# Designing a minibinder against a Clostridiaceae flavin reductase-like protein

The target is a flavin reductase-like domain-containing protein from Clostridiaceae. Its site centres on a helical stretch bearing exposed hydrophobic and charged side chains, flanked by loops.

Target sequence: MKTNSNYQNKVNDLVSQLHEGCFLVSNNEKEINVMTIGCALIGYMWQMPMAMVLVRDTRHTKELLESSDVFTINIPKKFEMLRELEICGKASGRKVDKFEKCNFKTASTDSGAIYITGCKTVLECNIVYKQIVTSSNLRSDILNNIYSNEDYHTLYFAEITRII

Starting binder, 78 residues: DDDMEVTEFYFKKGNKQILIVITDEEVKVIWWKDENILKVTVNIKTLEYKQRIEGEVPEEIIELIKKILYAALEYARQ

In silico complex, binder last:
């Protein structure tokens, strides 16, 4: 049986956890990466359940998302995986095997997306739109506080195709 | 920065856990016990200190964890 596709029941799982973080897992034909995210949106747009994540241009995850249309948002159980969240928020996927360091167990979806087992909720996402942050469209306090180093995020808007 | 090296020390005893994370930019110590979390951070260059608490954290724990933070900072600057 398919997982419950009613994303509304999972909104709080994501939103309440973002302050500690969630795992964004991305993969292509060659490699897999994980990073901690603290920013996301979830809702309904373009007649589909939708998630949006931010990825800085300098992150290894950016390269994977440019070569593949799928990612998963992996939402830990509350008060769990704090060590792993910290490691995956700071360590480079190119220099450190974060899956081994964190001892993550992974699985695949039918569409080939990789996710972390043992999380409370997993959102499988298929990218439908992306846009690098345009500095001229941003309120100046956000531009100055968040992007003073000019390392902009790309916004990745994705259909939520499965809830695990 | 995605190229940052990370050194970590992790200690767990029962339901108490301490994580020390050292990068080129900062030293961070996280203490947690059940639903109580203390995070303290110091920037290696500016020495700016930040503290976040979720739940209830005894003052003696805050003082101990700050001592660990600054000891780790001294290690990181060598």
């Amino acid at each position: 049986m398919k997982t419950n596709s009613n994303y509304q029941n999972k909104v709080n799982d994501l939103v309440s956890q973002l302050h500690e973080g969630c795992f964004l897992v991305s993969n292509n034909e060659k490699e897999i990466n994980v990073m901690t995210i603290g920013c996301a949106l979830i809702g309904y747009m373009w007649q589909m359940p939708m998630a949006m994540v931010l990825v800085r241009d300098t992150r290894h995850t950016k390269e994977l998302l440019e070569s593949s249309d799928v990612f998963t948002i992996n939402i830990p159980k509350k008060f769990e995986m704090l060590r792993e969240l910290e490691i995956c928020g700071k360590a480079s996927g190119r220099k450190v095997d974060k899956f081994e360091k964190c001892n993550f167990k992974t699985a695949s979806t039918d569409s080939g997306a990789i996710y972390i087992t043992g999380c409370k909720t997993v959102l499988e996402c298929n990218i439908v739109y992306k846009q690098i942050v345009t500095s001229s469209n941003l309120r100046s306090d956000i531009l100055n506080n968040i992007y003073s180093n000019e390392d902009y995020h790309t916004l990745y808007f994705a259909e939520i195709t499965r809830i695990i | 920065d995605d190229d940052m090296e990370v050194t970590e020390f992790y200690f767990k005893k029962g339901n108490k856990q301490i994580l020390i994370v050292i990068t080129d930019e900062e030293v961070k110590v996280i203490w947690w016990k059940d639903e109580n979390i203390l995070k303290v951070t110091v920037n290696i260059k500016t020495l700016e200190y930040k503290q976040r608490i979720e739940g209830e954290v005894p003052e003696e724990i805050i003082e101990l964890i700050k001592k660990i933070l600054y000891a780790a900072l001294e290690y990181a600057r060598q």

All structures and outcomes here come from computation, without experimental testing. Each step makes substitutions in the best binder so far, the incumbent, and they carry forward only if predicted binding improves.

## The binder's sheet and opening loop

Q: What happens on changing aspartate 1 to glutamate and glutamate 8 to tryptophan? Asp1 grazes target Lys90, while Glu8 forms salt bridges with target Arg83 and Lys101.

A: Predicted binding is much weaker, with no reliable placement. Lost charge pairing is a plausible cause.

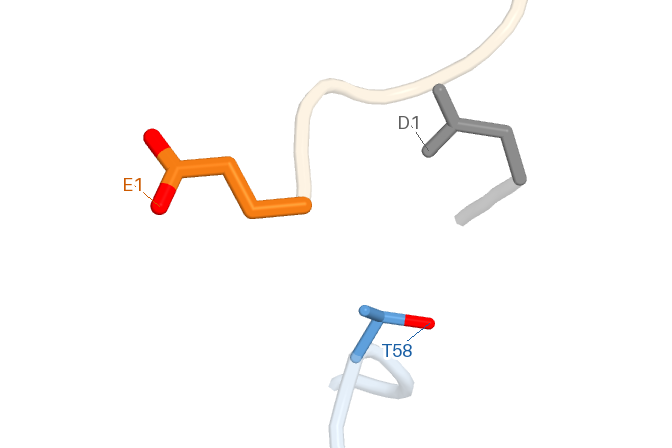
Aspartate 1 to glutamate, overlaid on the earlier pose near target Thr58, with the old side chain gray, the new orange and the target blue. Each close-up shows one of several predicted models, with close polar atoms joined by dashes; some don't hold up in repeat predictions, and the text doesn't count them.

Q: What about tyrosine 10 to tryptophan and tryptophan 32 to histidine? The old rings rest on target Arg83 and Leu82, respectively.

A: This is a better predicted binder and becomes the incumbent. Trp10 stays on Arg83, and His32 touches target Phe79 as well as Leu82. The broader ring at 10 may suit arginine's flat, charged end, though either substitution could be responsible.

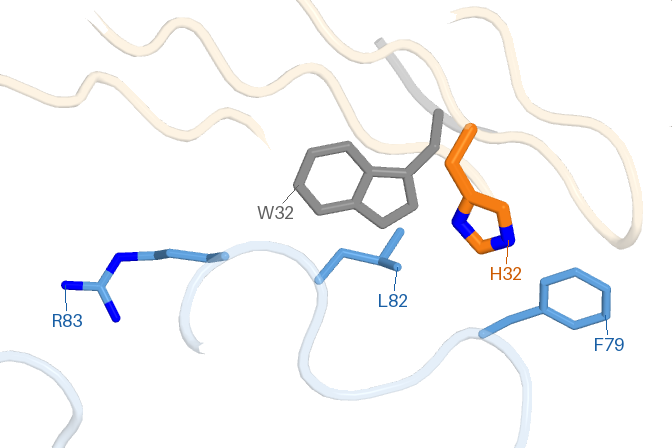
Tryptophan 32 to histidine, with target Phe79, Leu82 and Arg83.

Q: How do valine 6 to lysine and glutamate 54 to glutamine fare? Val6 lies against target Lys90; Glu54 hydrogen-bonds to target His19, near target Glu20.

A: The variant is predicted to bind far more weakly, and its position is uncertain. Lys6 may be repelled by Lys90.

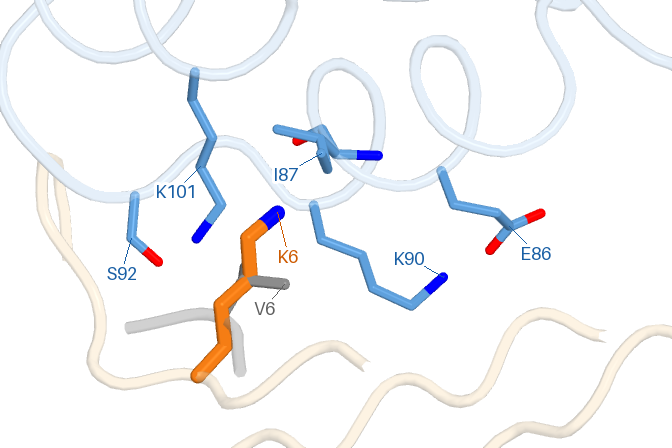
Valine 6 to lysine, overlaid on the earlier pose near target Ile87 and Lys90.

Q: What follows from glutamate 8 to tryptophan and tryptophan 10 to glutamate? Both touch target Arg83, Glu8 through a salt bridge.

A: Predicted binding is essentially unchanged. Trp8 covers target Arg83 and Ile87, while Glu10 takes over the bridge. The acid can apparently move if it still reaches Arg83.

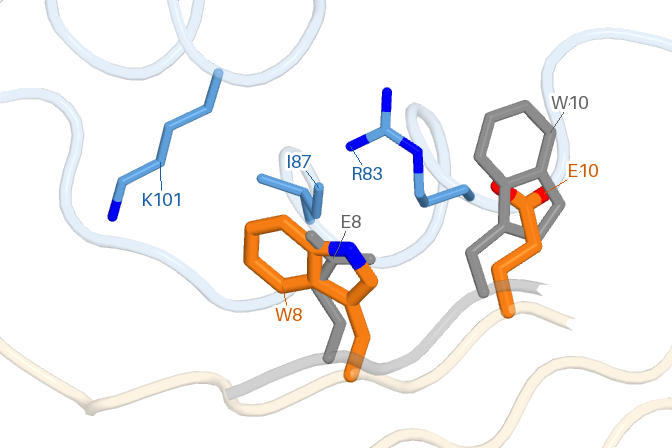
Glutamate 8 to tryptophan and tryptophan 10 to glutamate, with target Arg83, Ile87 and Lys101.

Q: And glutamate 5 to aspartate with leucine 19 to tryptophan? Glu5 has no lasting contact; Leu19 sits against target Arg83 and Glu86.

A: This is expected to be a much weaker binder, without a dependable pose. Tryptophan may be too bulky against the helix.

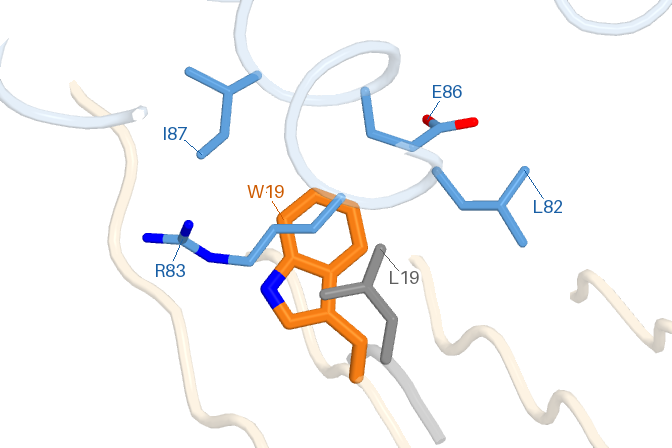
Leucine 19 to tryptophan, with target Leu82, Arg83, Glu86 and Ile87.

## The edges of the interface

Q: What comes of glutamine 17 to threonine and arginine 52 to histidine? Gln17 brushes target Phe79 and Leu82, and Arg52 pairs with target Glu20.

A: Predicted binding is reduced. Neither new residue keeps a lasting contact, and either loss could matter.

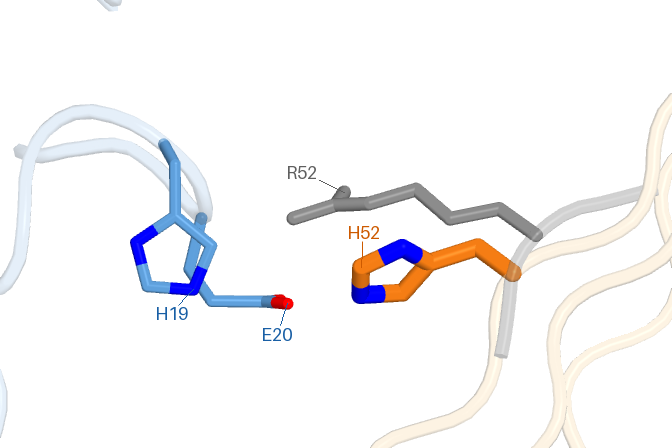
Arginine 52 to histidine, with target His19 and Glu20.

Q: How about glutamate 26 to proline and glutamate 35 to aspartate? Glu26 bridges to target Lys90, and Glu35 leans on target Phe79.

A: Predicted binding is far weaker, and no trustworthy pose emerges. Proline may distort its strand, or the shorter aspartate may miss Phe79.

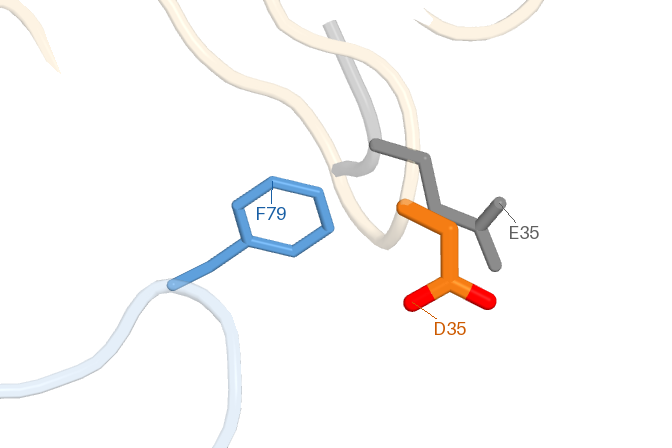
Glutamate 35 to aspartate, with target Phe79.

Q: What is the effect of aspartate 2 to glutamine and glutamate 54 to threonine? Asp2 skims target Arg59, Ser92 and Gly93; Glu54 bonds to target His19.

A: Predicted binding stays about level. Gln2 grazes Ser92, and Thr54 grazes target Glu20. Easing repulsion from Glu20 may offset the lost hydrogen bond.

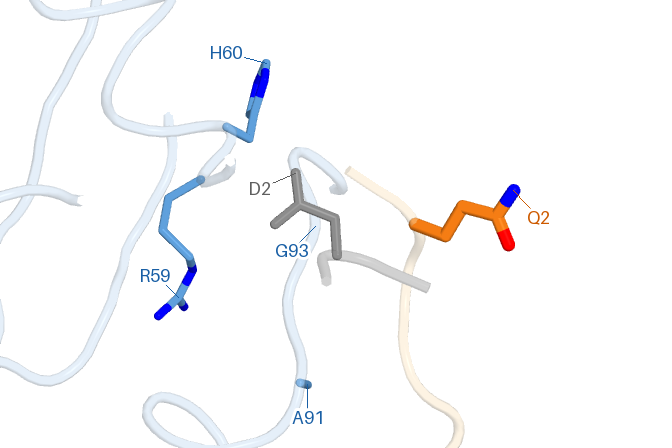
Aspartate 2 to glutamine, with target Arg59, His60, Ala91 and Gly93.

Q: What about aspartate 34 to asparagine and arginine 52 to serine? Asp34 lightly touches target Phe79, and Arg52 pairs with target Glu20.

A: The variant is predicted to bind about as tightly. Asn34 keeps the light touch, while Ser52 loses the bridge. That bridge looks dispensable, which casts some suspicion on the earlier Thr17.

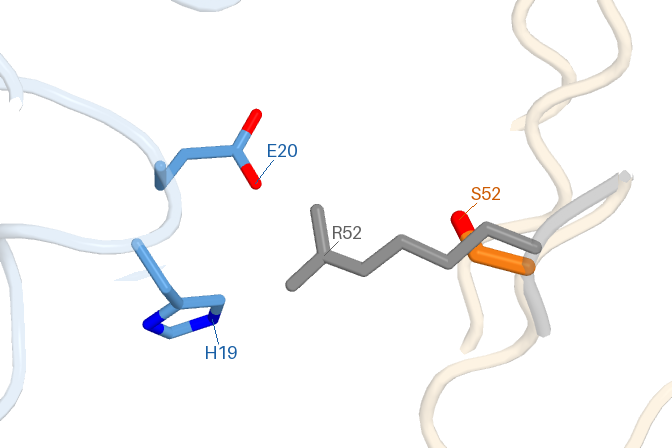
Arginine 52 to serine, with target His19 and Glu20.

## Facing the target's central helix

Q: How do glutamate 5 to alanine and glutamate 8 to glutamine fare? Glu5 has no stable partner; Glu8 touches target Ile87 and bridges to target Arg83.

A: This is a far poorer predicted binder, with no clear placement. Glutamine keeps glutamate's size, suggesting that charge matters, although Ala5 also removes an acid.

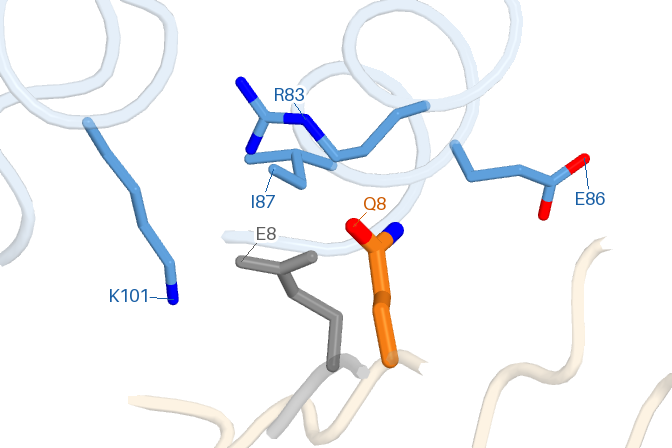
Glutamate 8 to glutamine, with target Arg83, Glu86, Ile87 and Lys101.

Q: And aspartate 2 to glutamate with leucine 19 to phenylalanine? Asp2 skims the loops around target Arg59 and Ser92; Leu19 meets target Arg83 and Glu86.

A: Predicted binding is weaker. Glu2 grazes target Thr58 and Ser92, and Phe19 keeps leucine's partners. Binder Glu8 leaves target Ile87, perhaps because the ring crowds this region.

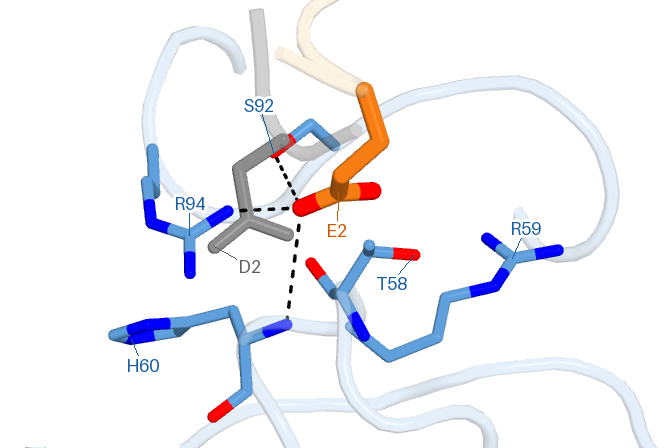
Aspartate 2 to glutamate, with the old binder overlaid on the new pose near target Thr58, Arg59 and Ser92.

Q: What follows from glutamate 8 to lysine and glutamate 35 to aspartate? Glu8 pairs with target Arg83, and Glu35 rests on target Phe79.

A: Predicted binding is sharply reduced, leaving the pose unresolved. Arg83 probably repels Lys8, but Asp35 has now accompanied this outcome twice.

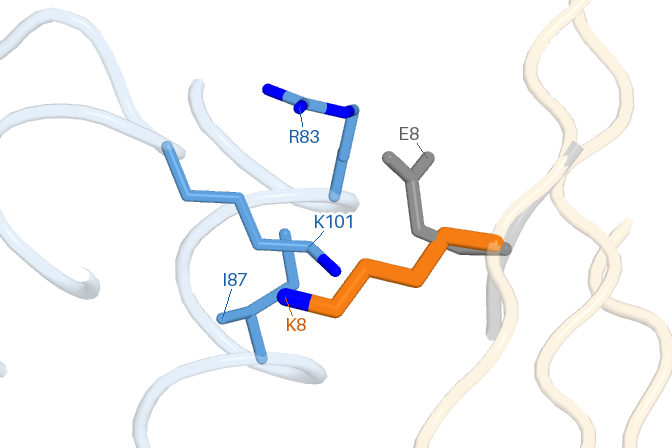
Glutamate 8 to lysine, overlaid on the earlier pose near target Arg83, Ile87 and Lys101.

## Around target Phe79 and Lys90

Q: What happens with histidine 32 to tryptophan and aspartate 34 to proline? His32 contacts target Phe79 and Leu82; Asp34 brushes Phe79.

A: The variant is predicted to bind more tightly and becomes the incumbent. The restored Trp32 lies on Leu82, joined by binder Ile37, while binder Glu8 regains its bridge to target Lys101. Pro34 still only brushes Phe79, but may stiffen its loop.

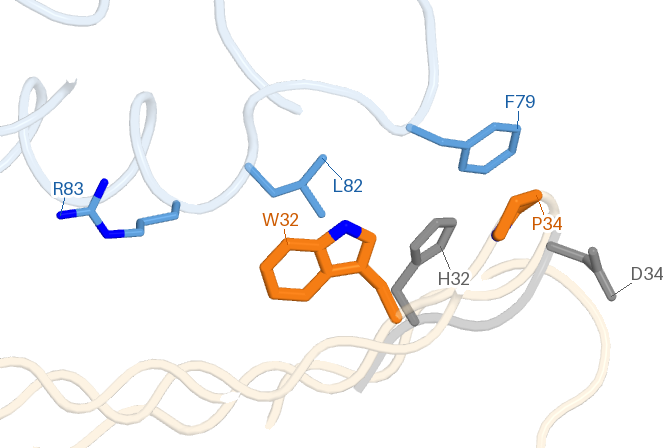
Histidine 32 to tryptophan and aspartate 34 to proline, with target Phe79, Leu82 and Arg83.

Q: How about aspartate 1 to glutamate and glutamate 26 to serine? Asp1 grazes target Thr58, and Glu26 bridges to target Lys90.

A: Predicted binding is improved, making this the incumbent. Glu1 skims Lys90, Ser26 has no lasting contact, and binder Asp2 gains a bridge to target Arg59. The opening loop may settle better, and Glu26's bridge appears unnecessary.

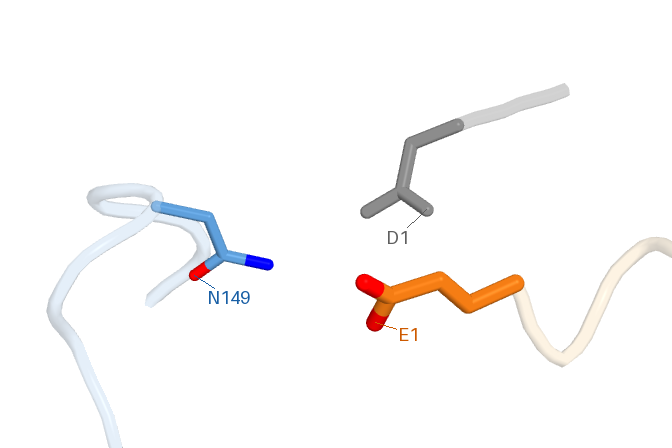
Aspartate 1 to glutamate, with the old binder overlaid on the new pose near target Asn149.

Q: What comes of aspartate 3 to proline and tryptophan 32 to tyrosine? Asp3 touches target Ser92 and pairs with target Arg94; Trp32 covers target Leu82.

A: This is expected to be a much weaker binder. Tyr32 touches target Phe79 and Leu82, and Pro3 meets target Lys95. The Arg94 and Arg59 bridges vanish, as does binder Met4's backbone hydrogen bond with target Lys90, suggesting that proline displaces the loop.

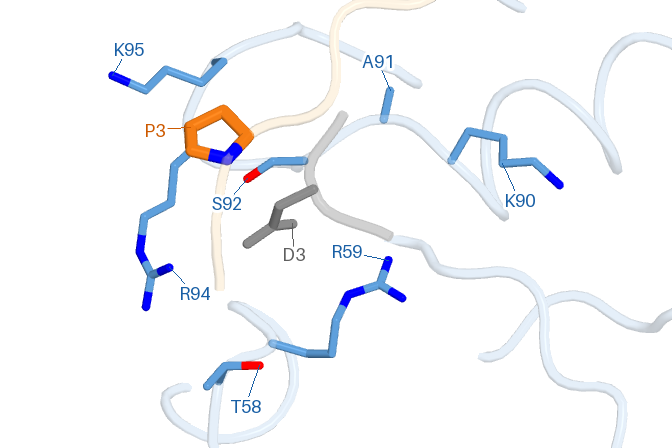
Aspartate 3 to proline, with target Arg59, Lys90, Ser92, Arg94 and Lys95.

Q: And valine 21 to leucine with threonine 41 to serine? Val21 rests against target Lys90; Thr41 has no stable partner.

A: The result is a poorer predicted binder. Leu21 meets target Glu86 instead, and Ser41 remains unengaged. Leucine may fit less well, or serine may weaken its strand.

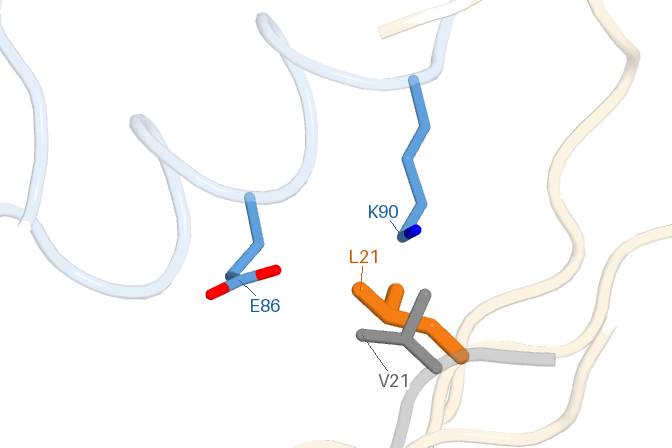
Valine 21 to leucine, with target Glu86 and Lys90.

Q: What about glutamate 8 to tryptophan and valine 21 to leucine? Glu8 bridges to target Arg83 and Lys101, and Val21 touches target Lys90.

A: Predicted binding is much weaker. Leu21 stays on Lys90, while Trp8 rests on target Ile87. With no acid at 10 to compensate, lost charge pairing probably adds to any cost of leucine.

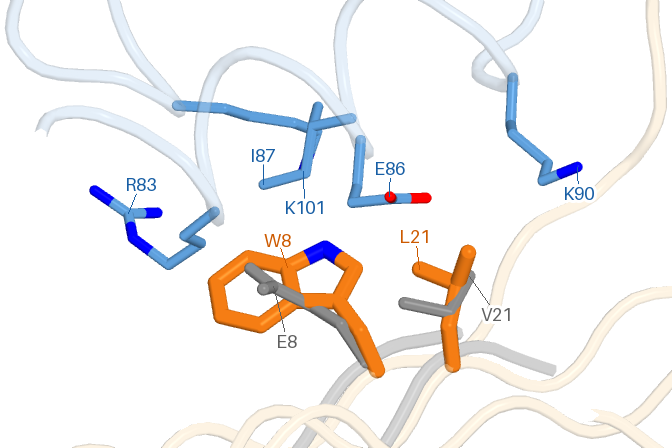
Glutamate 8 to tryptophan and valine 21 to leucine, with target Arg83, Ile87, Lys90 and Lys101.

## What the target wants

The best design differs from the start by Glu1, Trp10, Ser26 and Pro34. It has a confidently modelled interface and is expected to be a much stronger binder.

Final sequence: EDDMEVTEFWFKKGNKQILIVITDESVKVIWWKPENILKVTVNIKTLEYKQRIEGEVPEEIIELIKKILYAALEYARQ

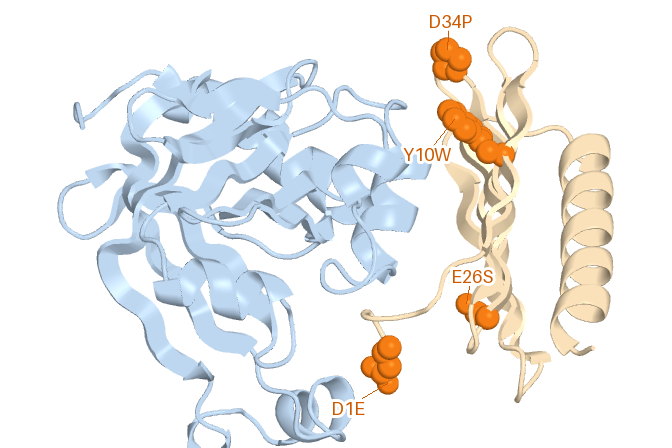
The final complex, with the target pale blue, the binder pale orange and side chains that differ from the start as orange spheres.

Because substitutions come in pairs, individual roles remain inferences. The predictions favor an acid within reach of target Arg83, such as binder Glu8, which also reaches target Lys101, with Trp10 alongside. They favor binder Asp2 and Asp3 facing target Arg59 and Arg94, in a loop whose backbone bonds to target Lys90.

Against the helix, they favor modest aliphatic side chains at binder positions 6, 19 and 21. Binder Trp32, Glu35 and Ile37 cover the patch at target Phe79 and Leu82, with Pro34 nearby, while binder Lys28 and Lys39 pair with target Glu86. Salt bridges from binder positions 26 and 52 look optional.

The predictions argue against leaving target Arg83 without an acid, placing lysine at binder positions 6 or 8, enlarging 19 or 21, shortening 35, and putting proline at 3 or 26.